Engineer: The target is a bacterial Rieske (2Fe-2S) protein, and the site is a patch of helices and a neighboring loop, facing a 91-residue minibinder.

Target sequence: MELTTVGTYRRPLSGSLERLLENALDWEHLPWLHSATFSSVDCWDAGKWGWRATVGSVAAGSDIALELLIDVDRASWVSRTLDGVGAGTEIWSRAISTGPRSCEVSVEFRAPDVQPETADRLGSAYARLYQRLYDEDESMMVGRQRALDDRGFASVRVVDIDGERHAFKARCPHLLGPLDDAPVVDGVIQCPWHGYRFDVRTGHNLDGNSCRLTRVPVPSPIT

Starting binder: SIASLLRRILKILSDILGNPDLEKFVVFDDDKDKVSLDESVDDYDDDTAYKLKAILKAFGNYVKNSGVDFDDDFDDDEVEQIADDIAISII

This is the structural model for those sequences.
């Protein structure tokens, strides 16, 4: 099986190289931040080297196996489809820092068994997909950097649940995701970045992680 | 509508996949807002039959899973995104 380079994509990002490398290693956000593309993720191997996971493809309606291998020192990584639809596809990325809050990623799409006359059109489809994925990623990268810059300050959000008021810091304890406008349904709030759910009344994480919503006293005018 | 959305998607997919015959073998029931495969495609061309069956399966998954109201118009960027995702999912 021979791979054909079908296209490339170059993207300046309003996030540091560190945030971009952090994003590449973050398999957990795939079905949350990229919910139009991925329906699920089940990671079965991960480390400083990268990760391997089974992901649900929204378009295909089936699972695919993905591998990401990263060389942090060279700021380069490759995503390989190991099994399922598109098996054999490689997507190669390299990044450079362009400032303390900016970087640029260059992407090359290599697909198996592509006819030369359709390669450019398929490459354009991949580039548009990657523009969408990086738009979604950039939003998180910018938000996470702003939360880190605030040095632990977080606004307090107050909600009413069944006539009782509850207050909490409006930052997800996992990676500082924004809870200011996150929906509260049946006393449960869900972070938009990784989908972690918290019981607002108790602060408990409902998805098996030990991190807790930071509850605070409700402001009261009692004298 | 579902039929209107698929017509737009098939035009883009015909270009992406280099196959101008895709739409010829789709039956559009505009009154019932349904689409189906013209089974004569099996006798026409094996590659067209394979791709069209895969396209219709992927489109059906999109309709089932999206939860969106298909009475509203989709803008061109939304249609292109769906077509791109389908193209990538069948190669």

Analyst: All structures and binding effects here are computed predictions, not laboratory measurements. One target helix offers nonpolar surface at L122, A125, Y126 and L129, edged by R121, R128 and R132. Nearby lie the target's A36 and T37 and its V58–A60 loop.

Engineer: What does the binder variant S36→K + L52→A + E80→Q do?

Analyst: It is predicted to boost binding greatly and becomes the working design. On binder helix 3, Q80 still rests against target R128 but gives up glutamate's salt bridge, while binder I16 gains contact with target L122. Binder positions 36, in strand 2, and 52, in helix 2, make no lasting contact before or after. The contacts don't explain so large a gain, and no single swap can take the credit.

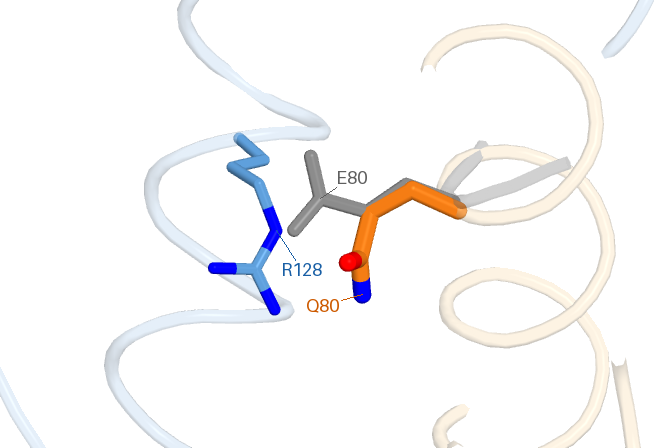
E80→Q beside target R128, with the old side chain gray, the new one orange and target residues blue. The close-ups each come from a single predicted structure, whose polar contacts are dashed; the description keeps to bonds found in a majority of the models.

Engineer: How about K51→L?

Analyst: That is expected to hurt, so it is dropped. Neither lysine nor leucine at this helix 2 position steadily touches the target, leaving the loss unexplained.

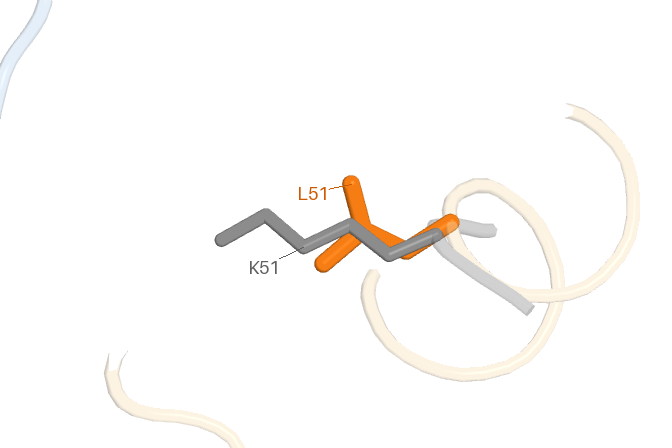
K51→L, with no target residue near enough to draw.

Engineer: And I88→A?

Analyst: By the model, it is far less likely to bind. I88, on helix 3, nestles against target A125, Y126 and L129; with alanine, the binder has no reliable placement. A methyl group is probably too small to cover that nonpolar patch. I88 stays.

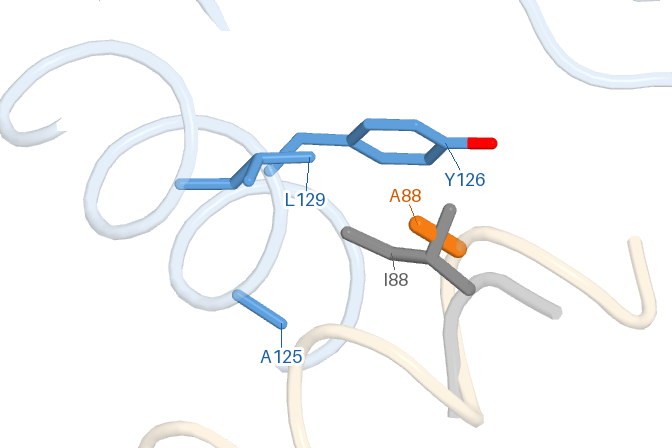
I88→A with target A125, Y126 and L129.

Engineer: What happens with L17→A?

Analyst: It is predicted to diminish binding, so leucine remains. Both side chains only graze target T118 from helix 1, but binder I16 and I91 lose target L122, and binder S89 loses its packing against target A59. Leucine may help hold other residues in position.

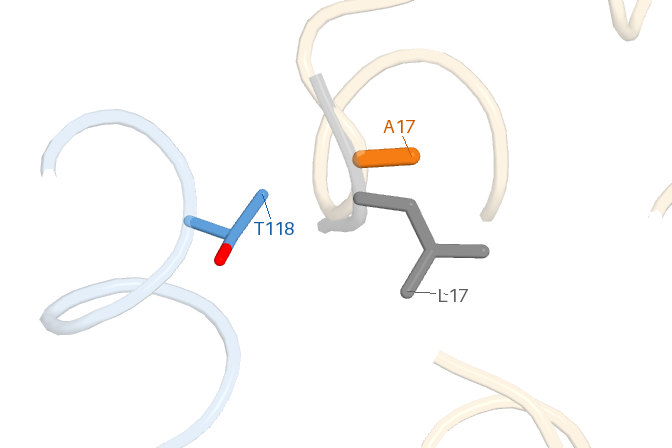
L17→A near target T118.

Engineer: How does I9→V + Q81→F fare?

Analyst: The pair is expected to help and joins the working design. On helix 3, glutamine touched only target R132, whereas phenylalanine also reaches A36, T37 and L129. New hydrogen bonds form to target R121 and A59, though binder D15 and D85 lose salt bridges. Position 9, in helix 1, has no steady contact either way, so burying the ring is the likelier cause, although the swaps aren't separated.

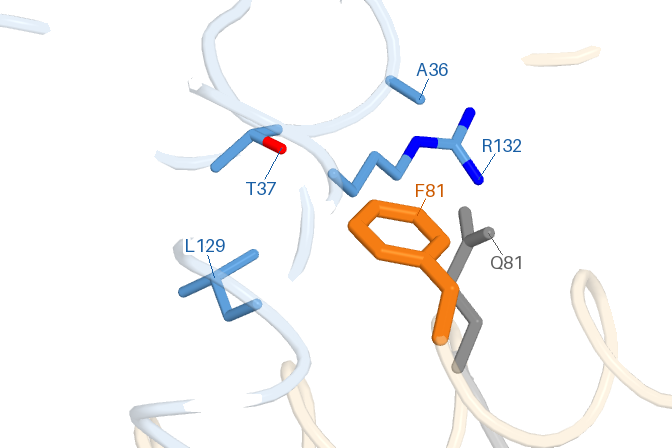
Q81→F with target A36, T37, L129 and R132.

Engineer: What about E78→H + F81→R + I88→L?

Analyst: This helix 3 variant is modelled as less likely to bind and is set aside. H78 loses glutamate's salt bridge to target R132, and R81 trades the ring's broad contact for a positive charge beside that same arginine, probably a repulsive pairing. L88 keeps isoleucine's partners.

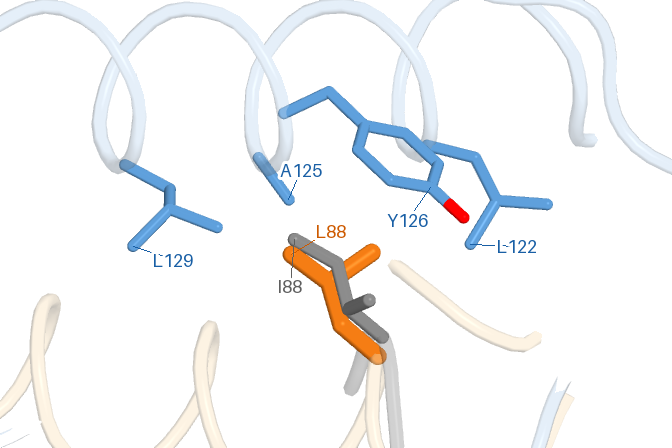
I88→L with target L122, A125, Y126 and L129.

Engineer: And A58→P + Y62→E?

Analyst: Predicted binding diminishes sharply, and neither is kept. On helix 2, Y62 lay against target V58 and A59, whereas glutamate holds neither. Binder P58 only brushes target A59, where alanine sat snugly. Proline may also distort the helix.

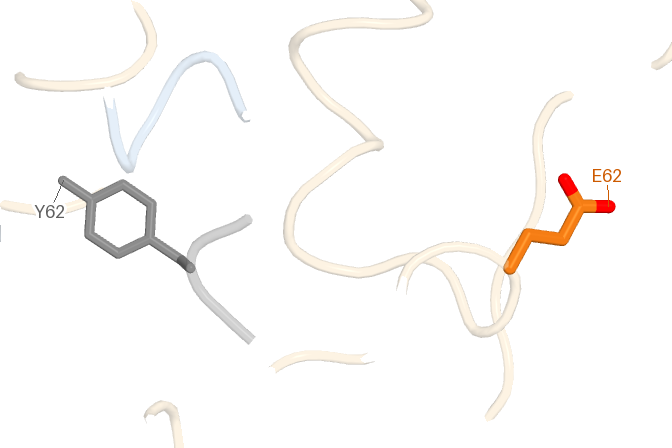
Y62→E, with the old binder overlaid on the new pose and no target residue near enough to draw.

Engineer: What does S89→M do?

Analyst: It is expected to hurt, so serine stays. From helix 3, serine skims target A59, A60 and V85, while methionine presses against all three. The added contact brings no benefit, and the reason is unclear.

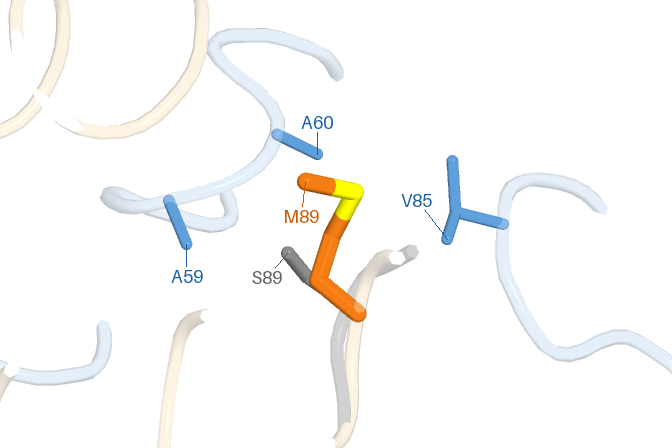
S89→M with target A59, A60 and V85.

Engineer: How about D15→E + F81→S + S89→W?

Analyst: That variant is much less likely to bind, by the model, and is discarded. E15, on helix 1, preserves a backbone hydrogen bond to target R121. Binder S81 hydrogen-bonds to target R132 but surrenders the ring's packing, while W89 spreads across target T37, F38, A59 and I64. Losing the ring and adding bulk at 89 could both contribute.

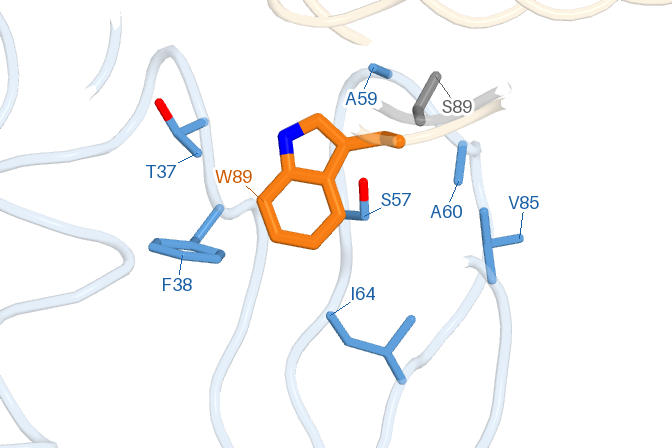
S89→W with target residues including T37, F38, A59 and I64.

Engineer: What comes of I16→Q + N61→V + Y62→V?

Analyst: They are expected to hurt badly, and none carries forward. Q16, on helix 1, loses the backbone hydrogen bond to target R121. On helix 2, V61 still meets target G61, but its nonpolar side chain cannot replace asparagine's hydrogen bonds to the backbone of target A59 and A60. The shorter V62 lets go of that loop.

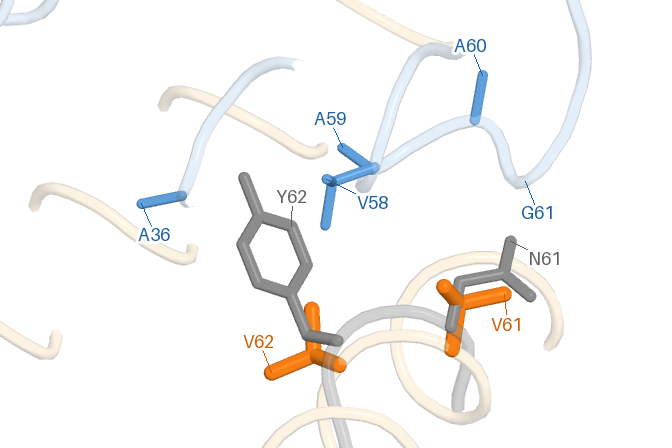
N61→V + Y62→V with target A36 and V58 through G61.

Engineer: And I88→Y?

Analyst: It is predicted to diminish binding severely, so isoleucine stays. The fit against target A125, Y126 and L129 gives way to an uncertain binder position. With alanine also faring poorly, this patch seems to need a medium-sized nonpolar side chain.

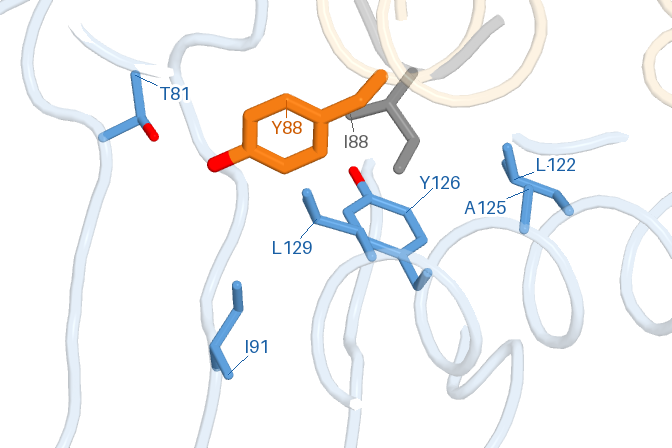
I88→Y with target residues including L122, A125, Y126 and L129.

Engineer: What about I16→Y?

Analyst: The model makes binding far less likely, and the swap is dropped. Tyrosine keeps the backbone hydrogen bond to target R121, leans on that residue and hydrogen-bonds to target R128. However, binder A58 loses target A59, and binder F81 loses target T37. The larger ring may shift the binder, but the contacts hardly explain so steep a fall.

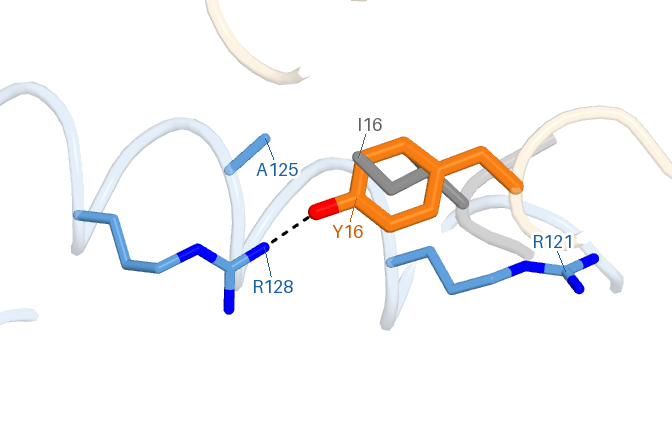
I16→Y with target R121, A125 and R128.

Engineer: How does F81→W compare?

Analyst: It is expected to hurt, leaving phenylalanine in place. Tryptophan retains target R132 but misses A36, T37 and L129. Being aromatic apparently isn't enough; the ring's size and shape must suit the space.

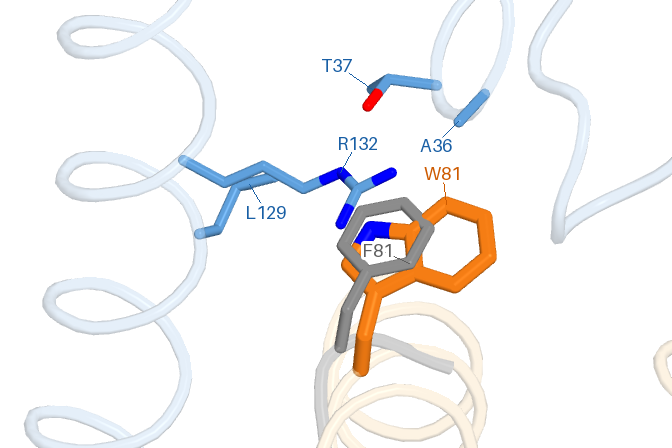
F81→W with target A36, T37, L129 and R132.

Engineer: And I16→L + D84→F + I88→L?

Analyst: Together they greatly diminish predicted binding and are rejected. The binder can no longer be placed with confidence, so its new contacts are unknown. D84, on helix 3, formed a salt bridge with target R128 that phenylalanine cannot make, but any of the three swaps could contribute.

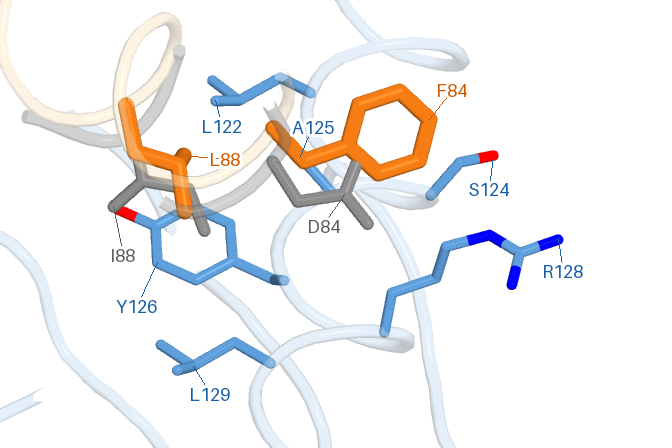
D84→F + I88→L with target residues including A125, Y126, R128 and L129.

Engineer: What does L17→V + G18→L + N65→D do?

Analyst: It is less likely to bind, by the model, so the working design stands. V17 still grazes target T118, and L18, in a binder loop, lies against target E117, T118 and R121, where glycine made scant contact. But D65, on helix 2, loses asparagine's hydrogen bond to the target S35 backbone, perhaps because aspartate lacks a side-chain donor. Binder I16 also loses its bond to target R121.

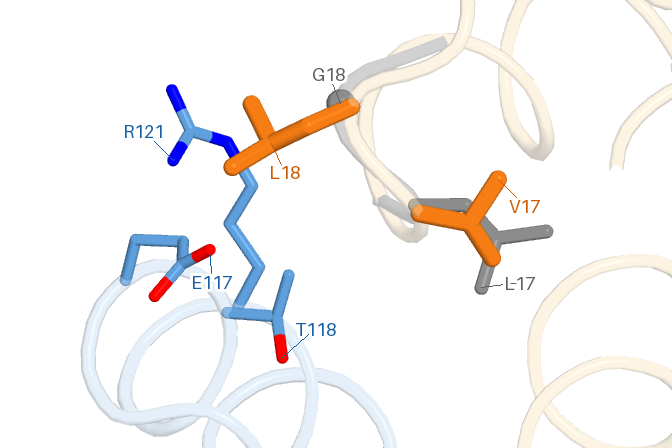
L17→V + G18→L with target E117, T118 and R121.

Engineer: How about Y62→N + F81→M?

Analyst: The pair is expected to hurt and isn't adopted. N62 scarcely reaches target A59, where tyrosine covered both V58 and A59. Of phenylalanine's partners, M81 keeps only target R132. Either lost ring could account for the decline.

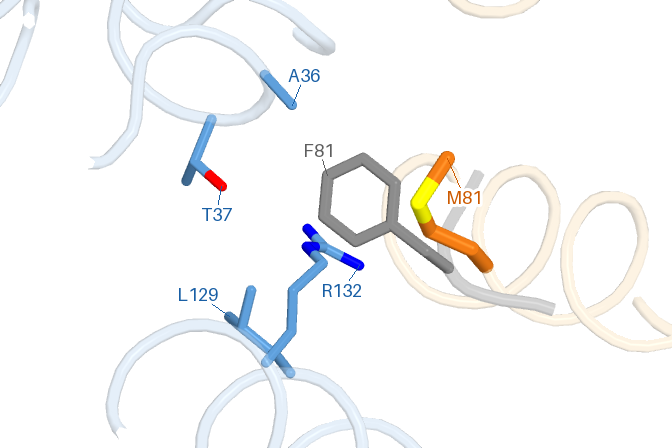
F81→M with target A36, T37, L129 and R132.

Engineer: And D85→L?

Analyst: This swap is predicted to boost binding and enters the working design. Aspartate, on helix 3, only skirted target A36, T37, A59 and L129; leucine settles onto T37 and A59. That largely nonpolar spot probably suits a hydrocarbon better than a charge. Binder N65 gains a hydrogen bond to the target V58 backbone, though binder F81 and A58 release target T37 and A59, respectively.

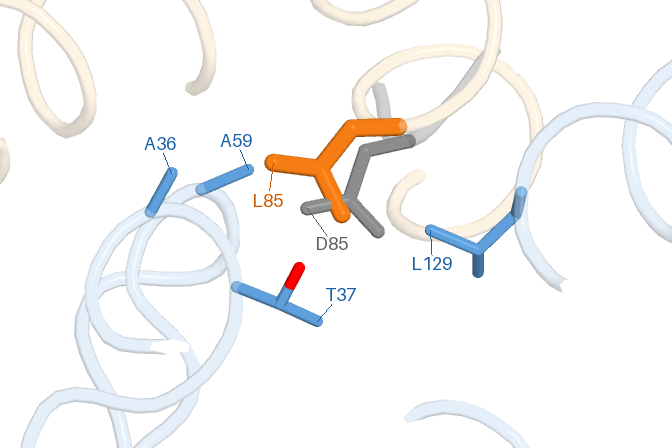
D85→L with target A36, T37, A59 and L129.

Engineer: What about F81→I + I88→L?

Analyst: It is expected to hurt considerably and is left out. I81 keeps target R132 but loses A36 and L129, while L88 holds target Y126 and L129 but loses A125. Both remain hydrophobic, which suggests that shape matters too.

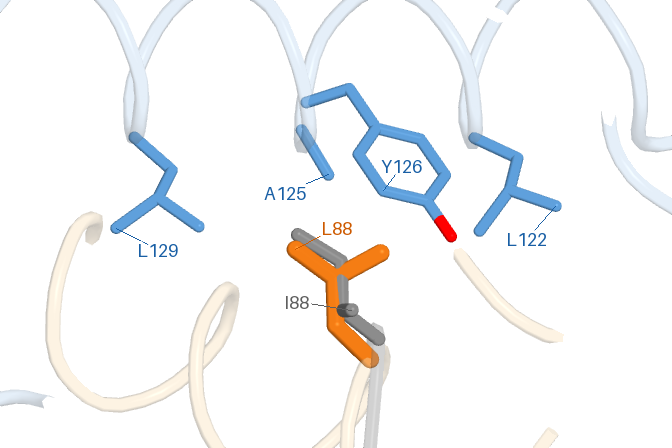
I88→L beside target L122, A125, Y126 and L129.

Engineer: Which design comes out best overall?

Analyst: The one carrying I9→V + S36→K + L52→A + E80→Q + Q81→F + D85→L. By the model, it is far more likely to bind than the starting binder, and its interface is confidently predicted.

Final sequence: SIASLLRRVLKILSDILGNPDLEKFVVFDDDKDKVKLDESVDDYDDDTAYKAKAILKAFGNYVKNSGVDFDDDFDDDEVQFIADLIAISII

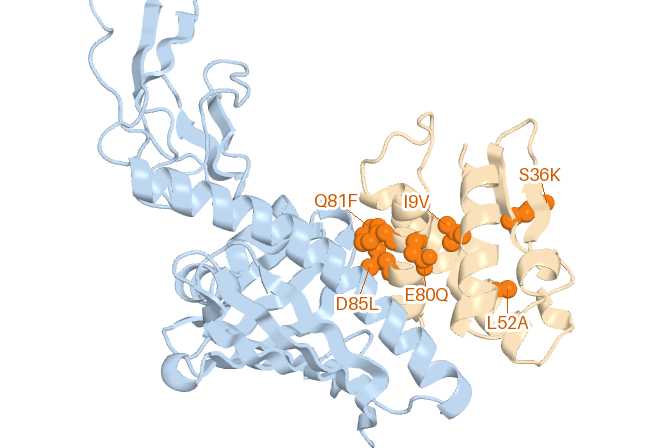
The whole final complex, with the target pale blue, the binder pale orange and side chains that differ from the start as orange spheres.

Engineer: So what does this target want from a binder?

Analyst: The predictions favor a closely fitted nonpolar face on binder helix 3: isoleucine at 88 against target A125, Y126 and L129, phenylalanine at 81 against target A36, L129 and R132, and leucine at 85 against target T37 and A59. On helix 1, they favor keeping I16, beside target R121, and its neighbor L17.

Around that core, binder E78 and D84 pair with target R132 and R128, binder N61 and N65 hydrogen-bond to the target loop's backbone, and binder Y62 covers target V58. These acids, amides and ring look worth keeping, though each changes only alongside other swaps. Not every salt bridge appears necessary, as neutral Q80 shows.

The predictions disfavor a tiny or aromatic residue at binder position 88, replacing phenylalanine at 81, and extra bulk at 16 or 89, even where that bulk adds contacts.